Antibody Fv mutants against a NIPSNAP domain-containing protein

The target was a NIPSNAP domain-containing protein from Alphaproteobacteria: MIIEHRTYKIKPGKLNLLMDLYEKEGMAVHKEILGNQIGYFYTEIGPLNEIVHLYGYESLDDRAKRRKKLSQNEVWQKYITKAIDLIEYQESKILLPADFSAIK

The starting Fv, with VH and VL each numbered sequentially, was: VH: EVQLVQSGAEVKKPGESLKISCKGSGYTRGKQLIGWVRQMPGKGLEWMGMIILNSGDAYYSEKFKVQVTISADKSISTAYLQWSSLKASDTAMYYCARLKTADIRALYYWGQGTLVTVSS VL: DIVMTQTPLSLSVTPGQPASISCRSSQSLLDFNGKNRLHWYLQKPGQSPQLLIYEASNRASGVPDRFSGSGSGTDFTLKISRVEAEDVGVYYCMQSYTIHSTFGQGTKVEIK

In silico complex, binder last:
Amino acid sequence: MIIEHRTYKIKPGKLNLLMDLYEKEGMAVHKEILGNQIGYFYTEIGPLNEIVHLYGYESLDDRAKRRKKLSQNEVWQKYITKAIDLIEYQESKILLPADFSAIK
Amino acid sequence: EVQLVQSGAEVKKPGESLKISCKGSGYTRGKQLIGWVRQMPGKGLEWMGMIILNSGDAYYSEKFKVQVTISADKSISTAYLQWSSLKASDTAMYYCARLKTADIRALYYWGQGTLVTVSS
Amino acid sequence: DIVMTQTPLSLSVTPGQPASISCRSSQSLLDFNGKNRLHWYLQKPGQSPQLLIYEASNRASGVPDRFSGSGSGTDFTLKISRVEAEDVGVYYCMQSYTIHSTFGQGTKVEIK
């Protein structure tokens, strides 16, 4: 399994609005199409207004197929159209689990 | 100051592959959305799609979603537009353009254009 | 897709006279933040497009004040108070209400 670590810096005062928008308009299709959301987190202490998502995929090819399907989904596109205005910065990186990791 | 520099003009035959580039320079702190716009000879502007440079998330218009691939290399601030098999109908000027900020969705900064000619 | 319809498609103007270009969208471009996601571009002969007006009514940096935009929802207007020789080219409206932006057909402005 490979892990995608996505970080979103949210505009000040917009964190709860984005999370509410995600839950109501984006979450169902996002989870269904990507298939393995490991977690959705936000910062309590440290750099404020950050959201971290972790996703598992079988391979980079699996990720590519699922993310292409997501980008073409109309419900997701409507969510992203609103959400993109609330996000100051977003970043993605791919991780490999260590052999001793509880998540492999 | 933001500037977008595109790769040079291309002359290709039908069936060949092609990848053209759009390199950004200047201050680029925050979300960078690069759009691609086609202009066929004597025609108007057509939106092809866009990419968020740092995450690699791409979104395509319906017309272009199977015809091209939009990608990025964030380490060199470069977006790409790619065809696996060119057609004569792909002959056009291709522009990249960038938003000013996340709050303004207007295409503020434009590349100089890349002319692609596909003929037998 | 949101359809953008410009009128007129061609315009011949005597220098110093006003010009007006209309843009109509197939649905409202007023977003939930109260912004009209409609922009105007000019493409001069042989050049890349350049932004003139963003969010219906705001002039981009360096754009002369003879250019003004107005409208909301589905109907928008670009006005040039006094057309100059350097204003010739093709004017496009563009919506960015969705991530699938669309352009109008363009309005060619010429000097008589």

All structures and binding outcomes described here came from computation, and none was measured.

The first mutant, VH Gly30→Arg in CDR-H1, left predicted binding essentially unchanged. Glycine only grazed target Glu88 and Tyr89, and arginine did no more, forming no salt bridge with the glutamate. Neighbouring VH Lys31 gained packing against target Tyr89, to no evident benefit. The starting design was retained.

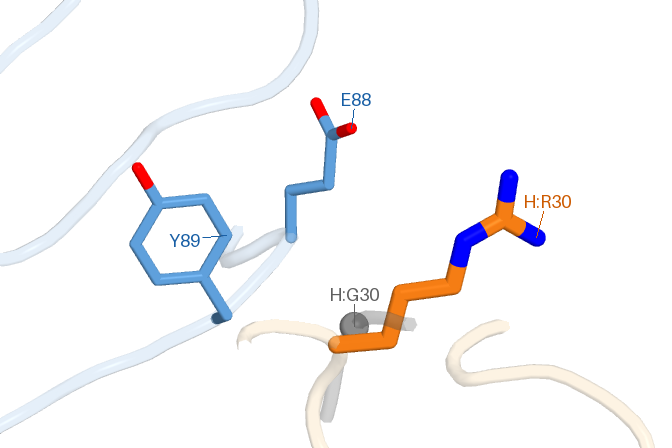
VH Gly30→Arg near target Glu88 and Tyr89, with the old residue in gray, the new side chain in orange and target residues in blue. In every panel, a dashed line is a polar contact in that particular model; some don't hold up in repeat predictions, and the text doesn't count them.

VL Phe32→Trp in CDR-L1 was computed to be favorable. Phenylalanine had rested against target Lys82. Tryptophan kept that contact, reached target Leu86 and hydrogen-bonded to target Asp85, which also gained a hydrogen bond from VL Asn33. The indole probably suited this spot because it offers both a broader nonpolar face and an NH donor. This mutant became the best design so far.

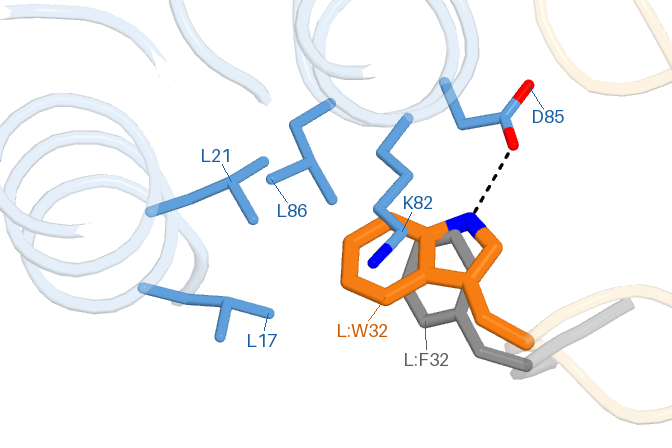
VL Phe32→Trp with target Leu17, Leu21, Lys82, Asp85 and Leu86.

With VH Leu33→Tyr in CDR-H1, predicted binding was reduced. Leucine lay lightly against target Ile84, whereas tyrosine brushed target Ile87 and Gln90. VH Lys31 lost its hydrogen bonds to the backbone of target Ile84 and Glu88, and VH Ser55 no longer packed against target Gln90. The larger ring may have displaced its neighbours without finding a good seat itself. Leucine stayed.

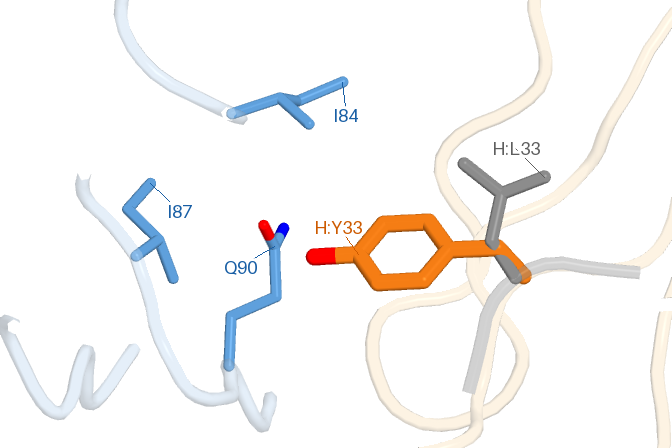
VH Leu33→Tyr with target Ile84, Ile87 and Gln90.

The CDR-H3 replacement VH Arg105→Phe was computed to be unfavorable. Arginine had formed a salt bridge with target Asp85 and a hydrogen bond to the backbone of target Thr81. Phenylalanine lay against target Ile84 and Asp85 but could supply neither polar interaction. Nonpolar contact was apparently a poor exchange beside a carboxylate, and arginine was kept.

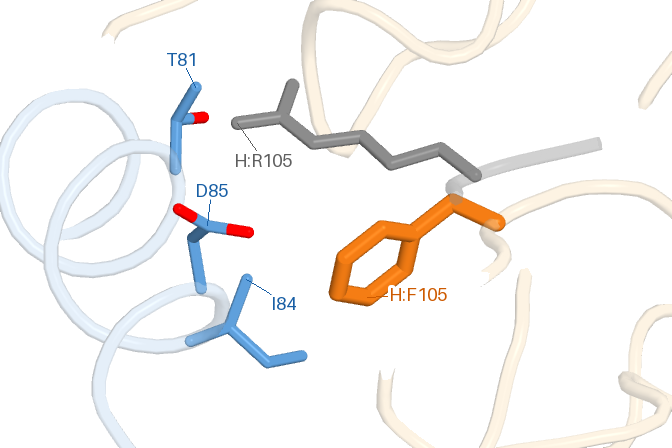
VH Arg105→Phe with target Thr81, Ile84 and Asp85.

VH Asn54→Arg in CDR-H2 reduced predicted binding. Both residues packed against target Glu91 and shared a main-chain hydrogen bond with target Ser92, and arginine added a salt bridge to Glu91. The contacts therefore did not explain the result, and the replacement was dropped despite its new charge pair.

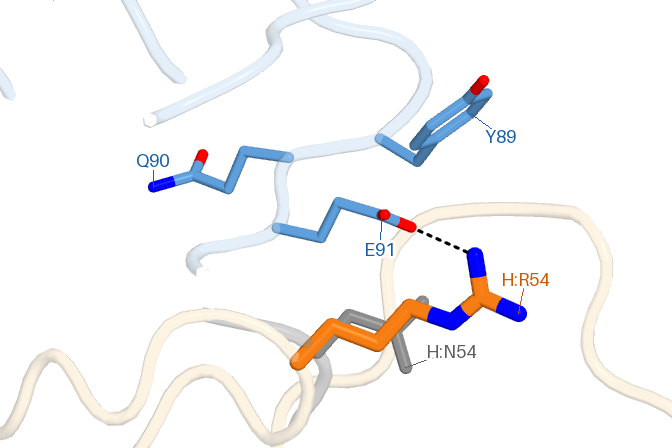
VH Asn54→Arg with target Tyr89, Gln90 and Glu91.

Predicted binding was reduced for VL Arg37→Leu in CDR-L1. The arginine's salt bridge with target Asp85 disappeared, and the shorter, uncharged leucine found no lasting contact with the target. VL Asn33 also lost its hydrogen bond to Asp85. Together with the result at VH Arg105, this suggested that the aspartate was best met by positive charge from both chains. VL Arg37 remained.

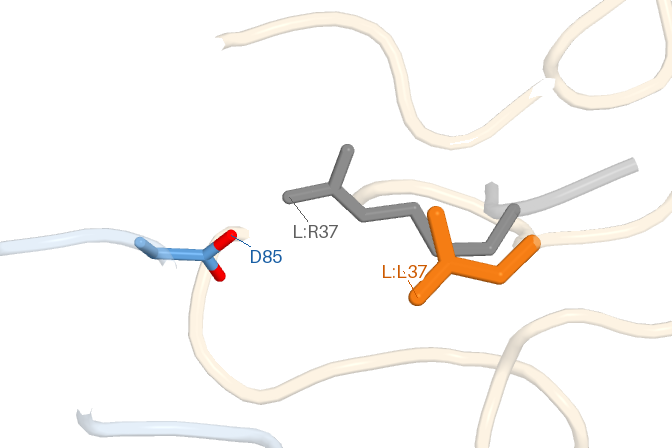
VL Arg37→Leu with target Asp85.

VH Leu33→Ile in CDR-H1 left predicted binding about the same. Isoleucine sat more firmly against target Ile84 than leucine had, and VH Asn54 gained packing and a hydrogen bond with target Tyr89, though these additions brought no clear advantage. Set beside the tyrosine mutant, this suggested a position suited to a medium-sized aliphatic side chain of either shape. The best design so far kept leucine.

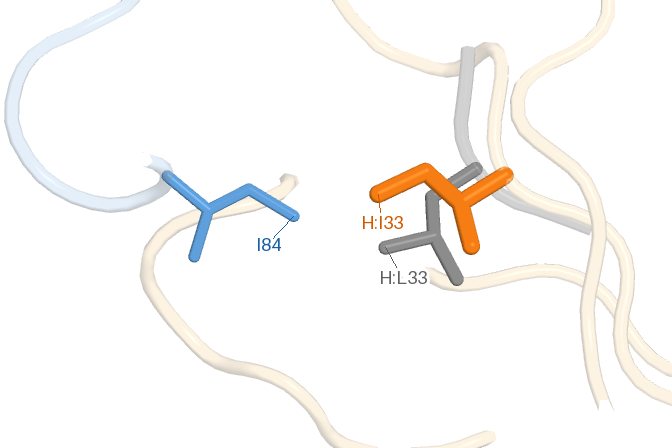
VH Leu33→Ile with target Ile84.

With VH Lys31→Ile in CDR-H1, predicted binding was improved. Lysine had packed against target Ile84 and hydrogen-bonded to its backbone. Isoleucine gave up that bond but contacted target Ile84, Ile87 and Tyr89, and the main-chain hydrogen bond with target Glu88 persisted. Elsewhere, VH Asn54 lost its main-chain bond with target Ser92, and VH Ser55 its contact with target Glu91. The gain could have come from the wider nonpolar contact or from removing a long, charged side chain from a largely hydrophobic patch. The replacement was carried forward alongside VL Trp32.

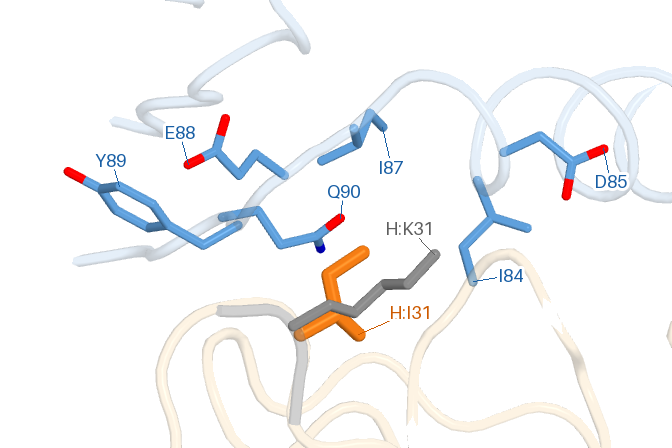
VH Lys31→Ile with target Ile84, Asp85, Ile87, Glu88, Tyr89 and Gln90.

VH Asp57→Glu in CDR-H2 was computed to be unfavorable. Aspartate formed salt bridges with target Arg6 and Arg67 and a hydrogen bond with target Gln90. Glutamate preserved the salt bridges but not the hydrogen bond, and a new contact between VL Trp32 and target Leu17 did not compensate. Since the charge was the same, the extra methylene probably fitted this polar cluster less well. Aspartate was retained.

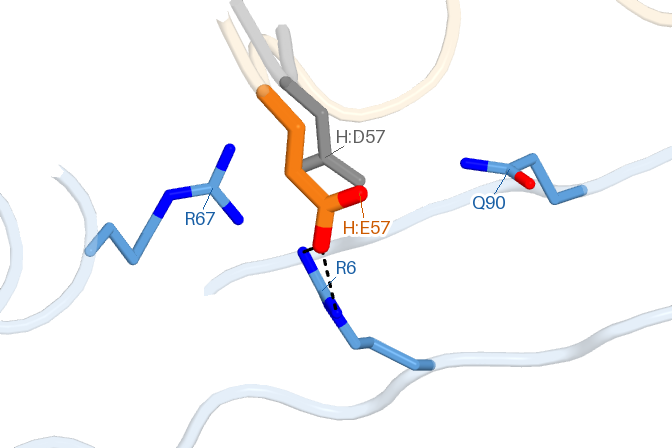
VH Asp57→Glu with target Arg6, Arg67 and Gln90.

The CDR-L1 mutant VL Trp32→Asp had reduced predicted binding. Tryptophan's packing against target Lys82 and Leu86 and its hydrogen bond to target Asp85 gave way to a glancing contact with Lys82. The bond from VL Asn33 to Asp85 went too. Aspartate was probably too small to cover this surface, and its charge may have been unwelcome near Asp85. Tryptophan stayed.

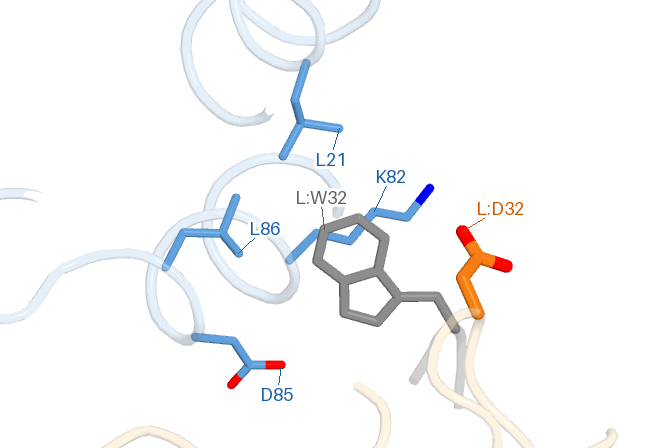
VL Trp32→Asp with target Leu21, Lys82, Asp85 and Leu86.

For VH Ile31→His in CDR-H1, predicted binding was roughly unchanged. Histidine made no consistent target contact, giving up the packing against target Ile84, Ile87 and Tyr89 and the main-chain bond with target Glu88. VH Asn54 regained its bond with target Ser92 and VL Trp32 reached target Leu17, while VH Asp57 lost its bond to target Gln90. Either these shifts balanced out, or isoleucine's advantage had owed more to the removal of lysine than to its own packing. Isoleucine was kept.

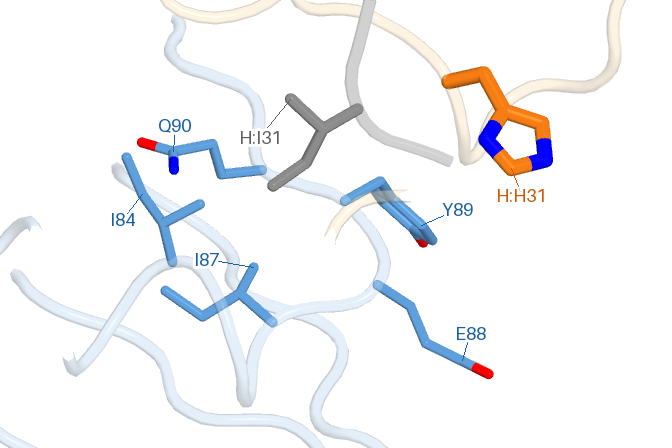
VH Ile31→His with target Ile84, Ile87, Glu88, Tyr89 and Gln90.

VL Asp31→Asn in CDR-L1 was computed to be unfavorable. Aspartate sat close to the like charge of target Asp85, and asparagine turned that apparent repulsion into a hydrogen bond. However, VL Asn33 lost its own bond to Asp85, and VL Ile99 lost its packing against target Gln77. The aspartate may have helped to organize the surrounding loops, and it remained in the design.

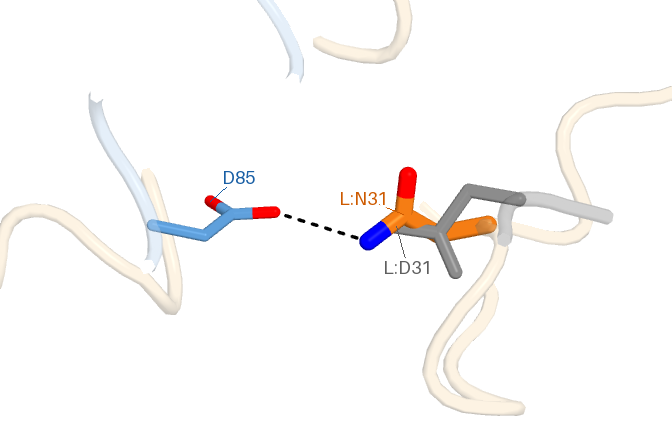
VL Asp31→Asn with target Asp85.

VH Ile31→Thr in CDR-H1 made little difference to predicted binding. Threonine kept the main-chain bond with target Glu88 and added a hydrogen bond to that residue's backbone, but lacked isoleucine's nonpolar contacts. VH Ser55 and VH Asp57 both lost hydrogen bonds to target Gln90. As with histidine, the result suggested that hydrophobic packing was not essential here. The best design so far still carried isoleucine.

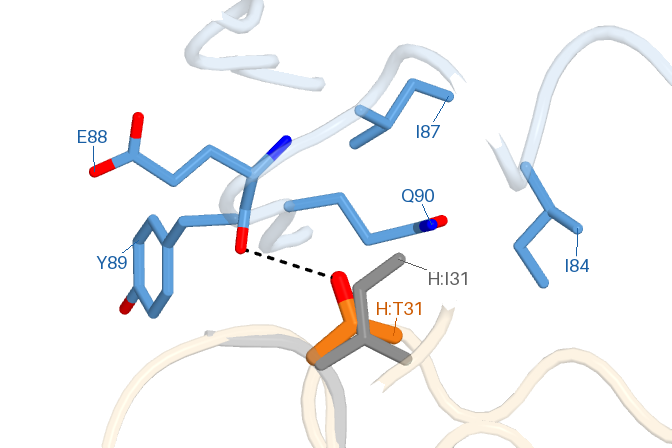
VH Ile31→Thr with target Ile84, Ile87, Glu88, Tyr89 and Gln90.

Predicted binding was reduced by VH Ser55→His in CDR-H2. Like serine, histidine packed against and hydrogen-bonded to target Gln90, and it also reached target Arg6. The backbone of VH Ala58 gained a bond to target Ser71, and VL Trp32 gained contact with target Leu17 and Leu21. Against this, Gln90 lost its packing with VH Ile52 and its hydrogen bond with VH Asp57. The ring may have crowded the residues around the glutamine. Serine was retained.

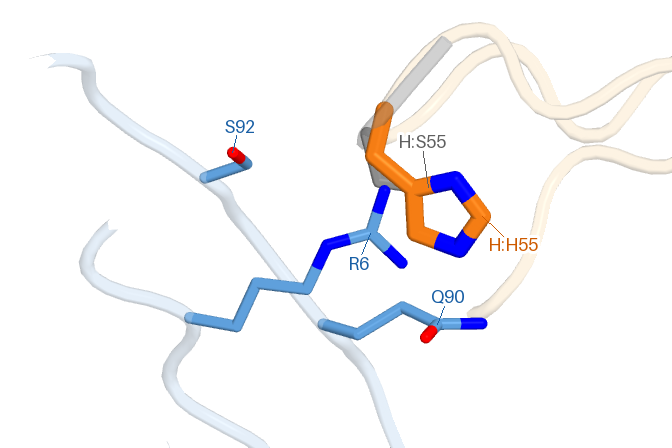
VH Ser55→His with target Arg6, Gln90 and Ser92.

With VH Leu99→Arg in CDR-H3, predicted binding was greatly improved. Leucine had no persistent target contact and arginine only skimmed target Ile84, so direct contact did not account for so large a change. VH Ile52 and VH Ala102 now packed against Ile84, and VH Ile31 against target Glu88. Hydrogen bonds were lost between VH Asp57 and target Gln90, VH Arg105 and the backbone of target Thr81, and VL Asn33 and target Asp85. Arginine may have acted indirectly, settling the VH loops more closely around Ile84. The replacement was kept.

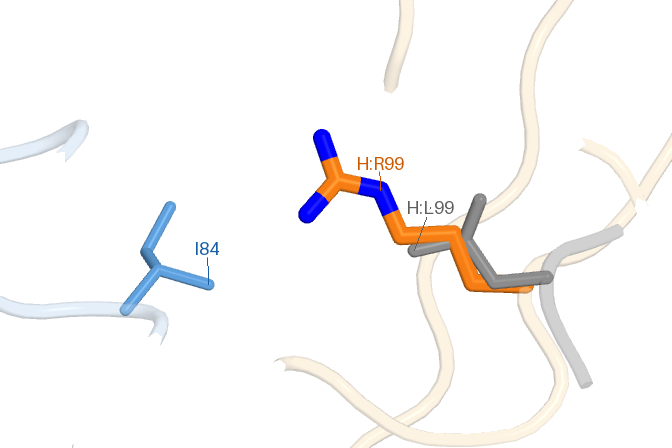
VH Leu99→Arg with target Ile84.

The best design overall combined VL Phe32→Trp, VH Lys31→Ile and VH Leu99→Arg. Its interface was modelled with confidence, and its predicted binding was greatly improved over the start. Its sequence was: VH: EVQLVQSGAEVKKPGESLKISCKGSGYTRGIQLIGWVRQMPGKGLEWMGMIILNSGDAYYSEKFKVQVTISADKSISTAYLQWSSLKASDTAMYYCARRKTADIRALYYWGQGTLVTVSS VL: DIVMTQTPLSLSVTPGQPASISCRSSQSLLDWNGKNRLHWYLQKPGQSPQLLIYEASNRASGVPDRFSGSGSGTDFTLKISRVEAEDVGVYYCMQSYTIHSTFGQGTKVEIK

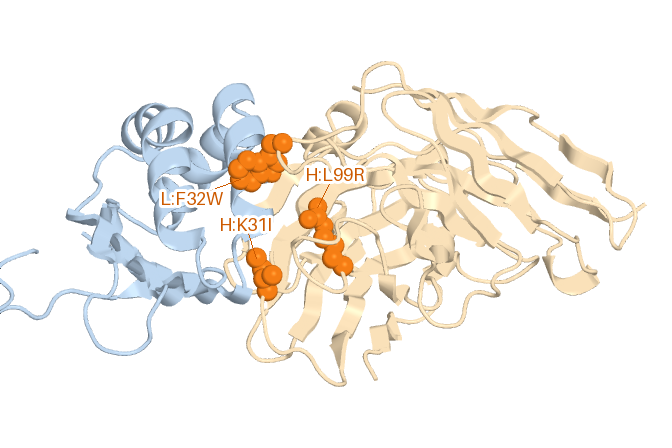
The whole final complex, with the target in pale blue, the binder in pale orange and the side chains that differ from the start as orange spheres.

The predictions favored a binder that met target Asp85 with arginines at VH 105 and VL 37, and with a large aromatic hydrogen-bond donor at VL 32. In the final model, that tryptophan also covered target Leu17, Leu21, Lys82 and Leu86. Target Ile84 was surrounded by the aliphatic VH Leu33, Ile52 and Ala102, and arginine was strongly preferred to leucine nearby at VH 99. A short acid at VH 57 suited target Arg6 and Arg67, and a small polar residue at VH 55 suited target Gln90. VH 31 accepted isoleucine, histidine or threonine about equally. Other contacts were present but untested, including VH Asp103 with target Lys11, VH Tyr59 with target Ser71, Trp76 and Ile80, and VL Ile99 and His100 with target Gln77.

The predictions disfavored nonpolar replacements for the arginines facing target Asp85, aspartate at VL 32, lysine at VH 31, and the larger side chains tried at VH 33, 54, 55 and 57. They also favored keeping VL Asp31 over asparagine, despite the like charge beside it.